Scientist: The target is actin-depolymerizing factor 1 from Streptophytina.

Target sequence: MANAASGMAVHDDCKLRFLELKAKRTHRFIVYKIEEKQKQVVVEKVGQPIQTYEEFAACLPADECRYAIYDFDFVTAENCQKSKIFFIAWCPDIAKVRSKMIYASSKDRFKRELDGIQVELQATDPTEMDLDVFRSRAN

Starting minibinder: GAEEIYQRLEQWFLRYQEVSRQVREVKRQIREAGGGPEVPALEARLRALQVEQRRYARIMVRLNAAYEAAQ

Structure prediction before any mutation:
Amino acid sequence: MANAASGMAVHDDCKLRFLELKAKRTHRFIVYKIEEKQKQVVVEKVGQPIQTYEEFAACLPADECRYAIYDFDFVTAENCQKSKIFFIAWCPDIAKVRSKMIYASSKDRFKRELDGIQVELQATDPTEMDLDVFRSRAN
Amino acid sequence: GAEEIYQRLEQWFLRYQEVSRQVREVKRQIREAGGGPEVPALEARLRALQVEQRRYARIMVRLNAAYEAAQ
């Protein structure tokens, strides 16, 4: 049987790594890539909990689109430790137009596979996803 | 032909980009309003924009599939 998806399939690892992040907090981030020839979204990289935001940001190519999940830990104004799961749609302006169109149209279906996303960011450059943006959107 | 389908895909992508910009702007306005009296109207506008955004994305999925088939 084909669910003759007229879009990008979602490789099983995408949901698996996300569930590990959500349930076990074993990953700081997950970077996903659409493999256009295979017509699927795959896991490109998984970040360890000790890795920094800067190491995460360095995984996003300046000229290519990606999706990502980031497990953002923070302390509230009431001094409570909390976390929120961020979904980032990284689509830099200089990326190929075709790629930007594919990532834009595939996003909603892909997000539905990842139950538990709390915040979504759309970023075309690093200033739209810097730490101040994360802090602002977490509260 | 494939060329015509691609031109239509680009036209819908421009609409998608604009509605996406408006979604981001309304979300920013809601955050800045801090629970003020304008928030319910902003939330209603956000929902309407998001319905359009999803519709445009679905159209683009179909056009992309048609483009791939036409090559």
């Amino acid at each position: 049987m084909a669910n003759a998806a007229s879009g990008m399939a979602v490789h099983d690892d995408c949901k698996l790594r996300f569930l590990e992040l959500k349930a076990k907090r074993t990953h700081r981030f997950i970077v996903y890539k659409i493999e256009e020839k295979q017509k699927q979204v795959v896991v490109e990289k998984v970040g360890q909990p000790i890795q920094t935001y800067e190491e995460f940001a360095a995984c996003l190519p300046a000229d290519e689109c990606r999706y990502a999940i980031y497990d953002f830990d923070f302390v509230t104004a009431e001094n409570c430790q909390k976390s929120k799961i961020f979904f980032i749609a990284w689509c830099p302006d200089i990326a190929k137009v075709r790629s930007k169109m594919i990532y834009a149209s595939s996003k909603d279906r892909f997000k539905r596979e990842l139950d538990g996303i709390q915040v979504e960011l759309q970023a075309t450059d690093p200033t739209e996803m810097d730490l101040d943006v994360f802090r602002s959107r977490a509260n | 032909g494939a060329e015509e389908i691609y031109q239509r895909l680009e036209q819908w992508f421009l609409r998608y980009q604009e509605v996406s910009r408006q979604v981001r702007e309304v979300k920013r306005q809601i955050r800045e309003a801090g629970g003020g009296p304008e928030v319910p109207a902003l939330e209603a506008r956000l929902r309407a924009l998001q319905v359009e955004q999803r519709r445009y994305a679905r159209i683009m999925v179909r056009l992309n599939a048609a483009y791939e088939a036409a090559q």

Colleague: All structures and changes in binding here are computed predictions, unconfirmed by measurement.

Scientist: Binder V61 rests against target S6 and S105, and binder N64 hydrogen-bonds to target R98. Is V61H+N64Q a gain-of-affinity mutant?

Colleague: No, predicted affinity is about unchanged. H61 hydrogen-bonds to the backbone of target S105, while Q64 gives up the R98 bond and only grazes target I102 and S105. The gain and loss may cancel.

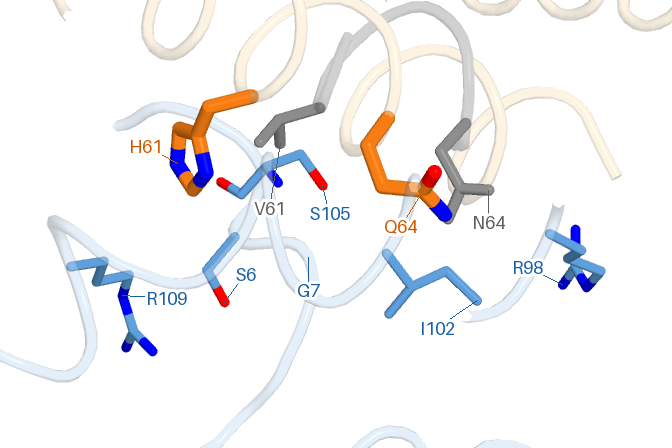
V61H+N64Q near target S6, R98 and S105, with old side chains gray, new ones orange and target residues blue. In every panel, a dashed line is a polar contact in that particular model; the text goes by what most predictions agree on, which may be fewer bonds.

Scientist: Consider E68S, which removes a salt bridge to target R98. Does it raise, lower, or preserve binding?

Colleague: It is predicted to preserve it. S68 just brushes target K39. The bridge seems dispensable, or a new one between binder R24 and target E128 compensates.

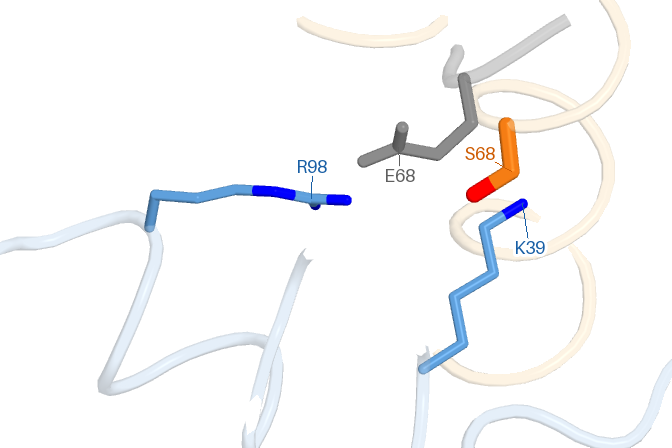
E68S beside target K39 and R98.

Scientist: Binder Y16 lies against target A104, and binder R54 skims target D108 and R112. Does Y16M+R54K strengthen or weaken the complex?

Colleague: It weakens the modelled complex. The binder cannot be placed reliably, so contacts don't explain the loss or single out either edit.

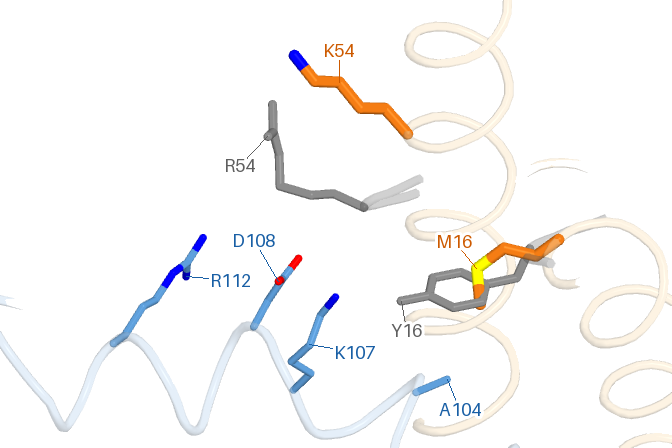
Y16M+R54K with target A104, D108 and R112.

Scientist: I only have budget for mutants that improve binding. L9K+R54D changes R54 again, along with a leucine touching target M101. Does it qualify?

Colleague: It doesn't; predicted binding goes down, and the pose is uncertain. Lysine may suit the greasy M101 poorly, or aspartate may repel target D108.

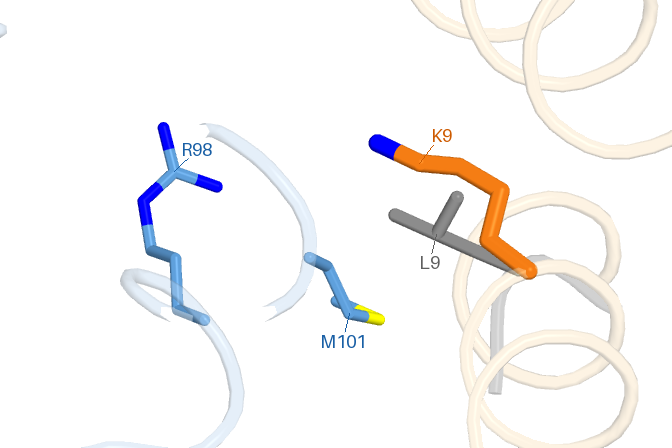
L9K near target R98 and M101.

Scientist: Binder E38 has no steady contact, R54 skims the target, and N64 bonds to target R98. Does E38G+R54K+N64L gain affinity?

Colleague: No, computed affinity stays level, so the start remains our reference. G38 and K54 make no lasting contact, and L64 grazes target S105. The bond from N64 again looks expendable.

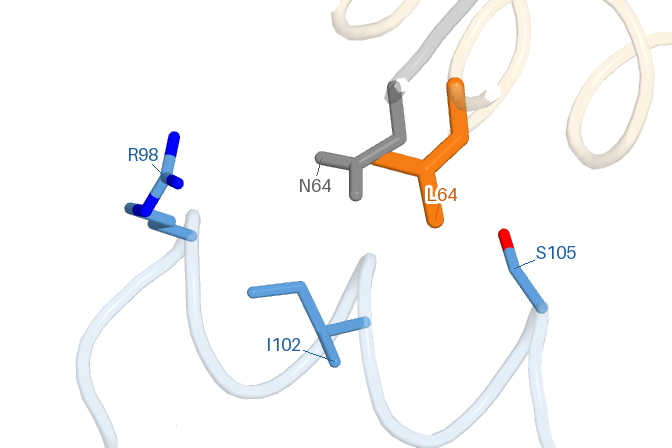
N64L with target R98, I102 and S105.

Scientist: Consider L9H+E68L, replacing the leucine on target M101 and the glutamate paired with target R98. Does it raise, lower, or preserve binding?

Colleague: It raises predicted binding greatly and becomes the reference. H9 keeps the M101 contact and adds hydrogen bonds to target R98 and S105. L68 settles against target G7, M8 and K39, with a backbone hydrogen bond to K39. Histidine probably suits a partly greasy, partly polar patch while leucine covers fresh surface, but their shares can't be separated.

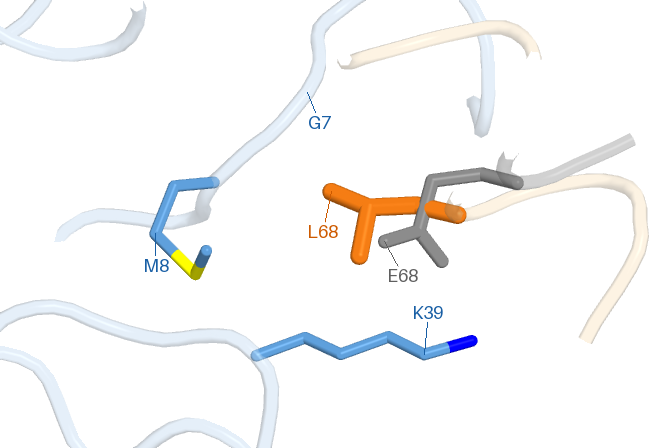
E68L beside target G7, M8 and K39, with the old binder laid onto the new pose.

Scientist: In this reference, binder E10 touches target M101, Y16 touches target A104, and R24 pairs with target E128. Does E10Y+Y16M+R24N strengthen or weaken the complex?

Colleague: Neither, by prediction. Y10 covers target V97 and M101, M16 scarcely reaches A104, and N24 has no steady partner. Extra packing may offset the losses.

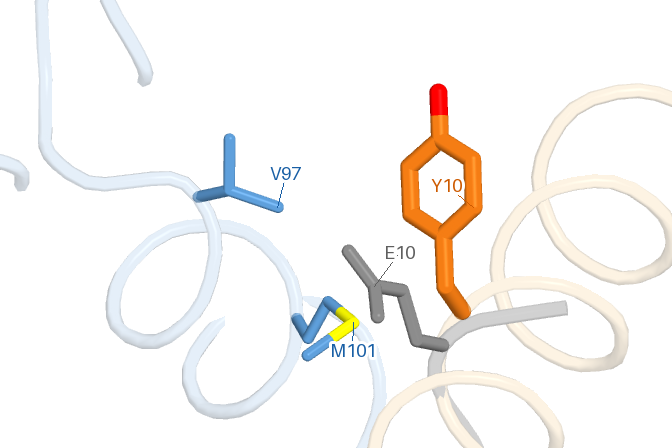
E10Y with target V97 and M101.

Scientist: Binder M60 sits against target A104. Does M60Q qualify for my budget?

Colleague: It doesn't; expected binding drops. Yet Q60 contacts target A104 and S105, hydrogen-bonding to S105 and the A104 backbone. Those bonds probably fail to repay the cost of stripping water from an amide.

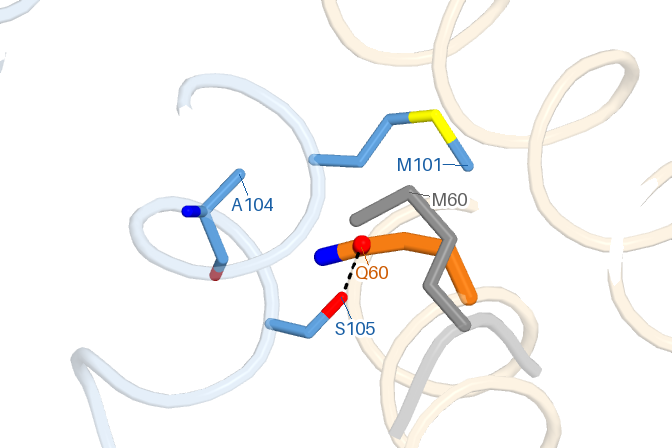
M60Q among target M101, A104 and S105.

Scientist: Binder F13 lies across target K100, M101 and A104, V61 meets target S105, and Y67 meets target R98. Is F13L+V61L+Y67R a gain-of-affinity mutant?

Colleague: No, predicted affinity falls sharply, with no trustworthy pose to interpret. Losing aromatic packing could hurt, as could putting arginine near the positive R98.

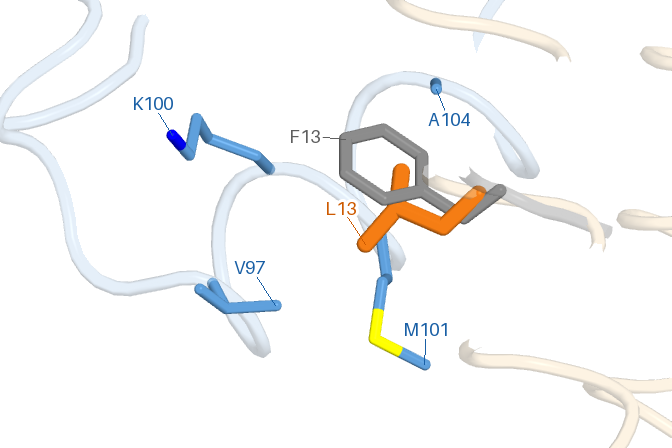
F13L laid onto the reference pose, near target K100, M101 and A104.

Scientist: Consider A2I+H9L+Q11S. Binder A2 and Q11 lack steady contacts, while H9 engages target R98, M101 and S105. Is binding raised, lowered, or preserved?

Colleague: Lowered greatly, in the prediction. L9 still touches M101, but its side chain cannot hydrogen-bond, and I2 and S11 stay off the interface. Losing histidine is the likeliest cause, though it isn't isolated.

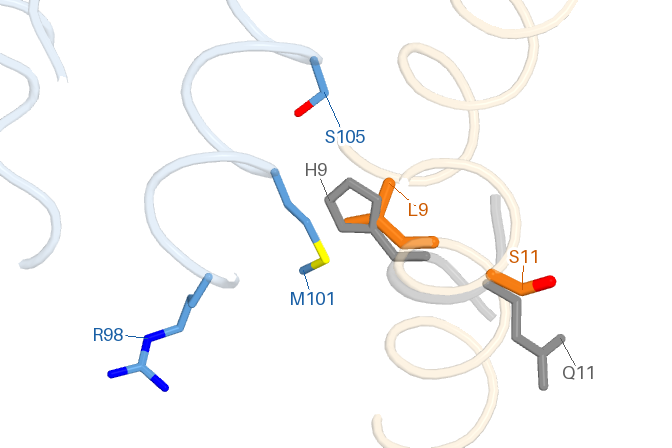
H9L+Q11S with target R98, M101 and S105.

Scientist: Binder Q53 and A57 have no stable partners, and V61 touches target S105. Does Q53E+A57Q+V61E strengthen or weaken the complex?

Colleague: It strengthens the modelled complex and is the new reference. E61 forms a salt bridge with target R112, Q57 hydrogen-bonds to the backbone of target A104, and E53 brushes target Q122. Binder Y16 and S20 also gain bonds to Q122. This polar stretch of the target seems to reward complementary partners.

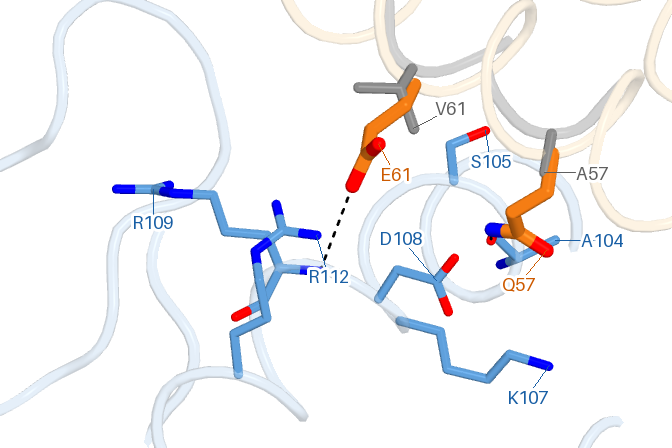
V61E+A57Q near target A104, S105 and R112.

Scientist: Q57A+N64D removes that bond to target A104 and replaces an asparagine now resting on target S105. Does it earn a place in the budget?

Colleague: It doesn't; predicted binding is flat. A57 only skims target D108, while D64 keeps the S105 contact and forms a salt bridge with target R98. It may be an even trade.

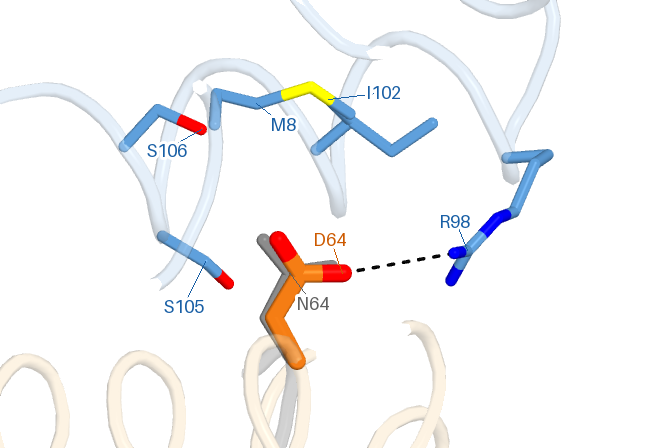
N64D with target R98, I102 and S105.

Scientist: Binder K27 sits close to target R137, which is also positive. Is K27W a gain-of-affinity substitution?

Colleague: Yes, computed affinity improves, and this becomes the reference. W27 lies against R137, probably relieving repulsion while offering the arginine a broad aromatic face. Binder Y16 also gains a hydrogen bond to target K107.

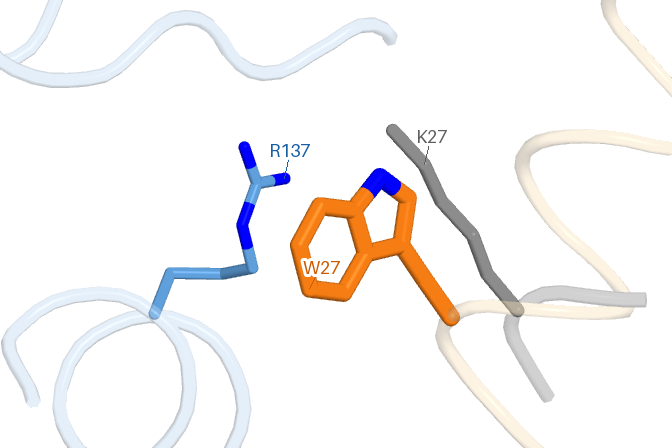
K27W beside target R137.

Scientist: Consider E53S. Binder E53 now hydrogen-bonds to target Q122. Does the edit raise, lower, or preserve binding?

Colleague: It lowers predicted binding steeply. S53 has no steady contact and the binder shifts, breaking the links from its H9, Y16 and E61 to target S105, Q122 and R112, respectively. Glutamate's reach may help hold the whole binder in register.

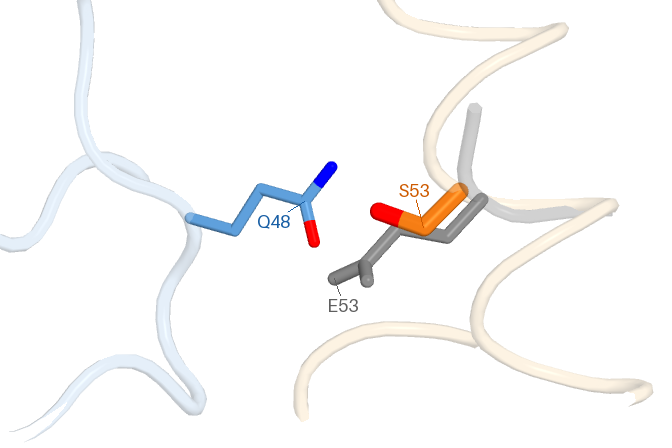
E53S with target Q48, the old binder laid onto the new pose.

Scientist: Binder Y6 touches target M101, and N64 touches target S105. Binder Y16 rests on target A104 and bonds to target K107 and Q122. Does Y6I+Y16N+N64T strengthen or weaken the complex?

Colleague: It is predicted to weaken it severely. No dependable pose emerges, so I can only suggest that asparagine is too short to replace Y16. The other edits may contribute.

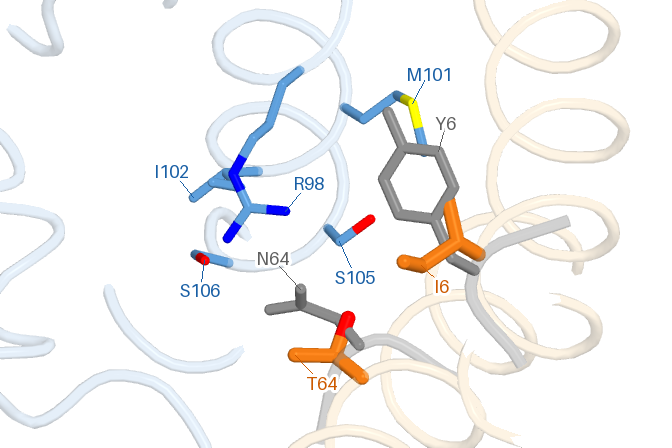
N64T+Y6I laid onto the reference pose, near target R98, M101 and S105.

Scientist: Binder H9 engages target M101 and S105, W27 covers target R137, and L68 meets target G7 and K39. Does H9L+W27R+L68E qualify for the budget?

Colleague: It doesn't; modelled binding goes down. L9 keeps only M101, and R27 still touches R137 but brings back a like charge. E68 gains a salt bridge to K39, apparently too little to compensate.

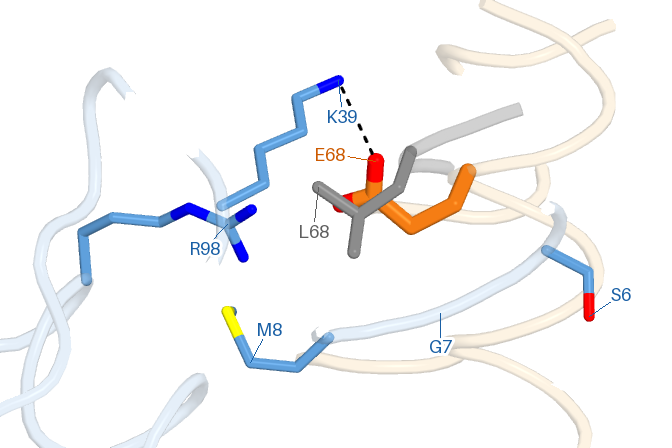
L68E near target G7, M8 and K39.

Scientist: Binder H9 and N64 both contact target S105, while R24 touches target Q122 and pairs with target E128. Does H9V+R24Y+N64S gain affinity?

Colleague: No, predicted affinity is much reduced. V9 touches target M101 without bonding to S105, and Y24 meets E128 without a charge to pair. S64 does hydrogen-bond to S105, but seemingly cannot replace what is lost.

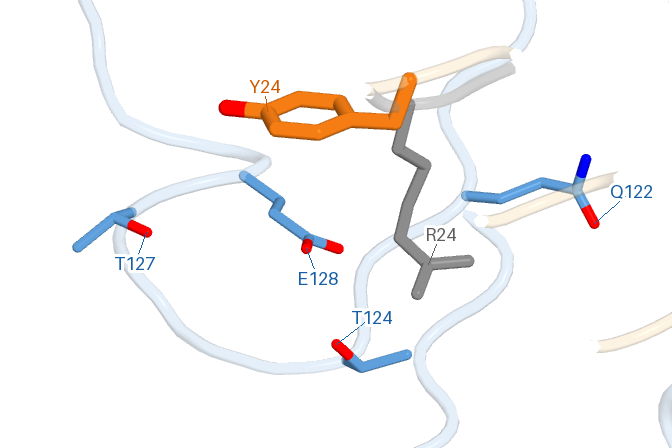
R24Y with target Q122, T124 and E128.

Scientist: Consider R24P+Q57Y+M60Q. Besides that same arginine, it replaces Q57, which bonds to target A104 and touches target D108, and M60, which rests on A104. Is binding raised, lowered, or preserved?

Colleague: Predicted binding is far lower. Y57 bonds to the A104 and D108 backbones, and Q60 to target S105, but P24 merely touches target E128, and binder E61 loses its salt bridge too. Proline may distort the first helix, and M60Q is already unfavorable alone.

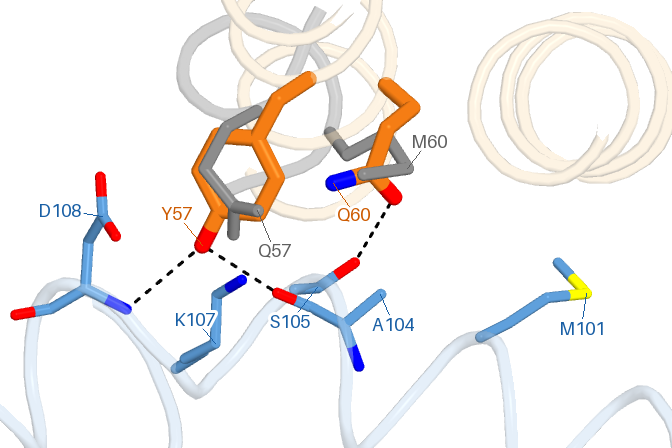
Q57Y+M60Q near target A104, S105 and D108.

Scientist: Which design is best overall?

Colleague: The one carrying L9H+K27W+Q53E+A57Q+V61E+E68L. It is predicted to bind far better than the start, with a confidently modelled interface.

Its sequence: GAEEIYQRHEQWFLRYQEVSRQVREVWRQIREAGGGPEVPALEARLRALQVEERRYQRIMERLNAAYLAAQ

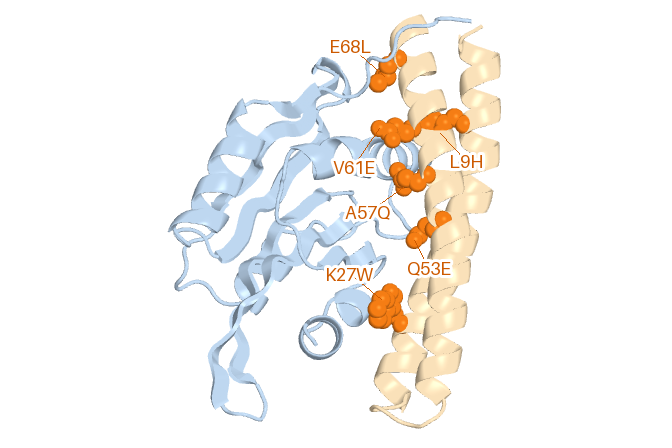
The final complex, with the target pale blue, the binder pale orange and side chains that differ from the start as orange spheres.

Scientist: What does this target want from a binder?

Colleague: The predictions favor packing around target M101 and A104, supported by well-placed polar partners. On the binder's first helix, that means aromatics at 6, 13 and 16, histidine at 9 to reach target S105, and tryptophan at 27 against target R137. On the second, they favor glutamate at 53 for target Q122, methionine at 60, glutamate at 61 for target R112, and leucine at 68 by target G7 and K39. Single edits support the choices at 27, 53 and 60; the rest are inferred from combinations.

They disfavor aliphatic residues at binder position 9, positive charge at 27, a short serine at 53, an amide at 60 and probably proline within a helix. Position 64 is often tolerant, and an added hydrogen bond or salt bridge does not by itself ensure better predicted binding.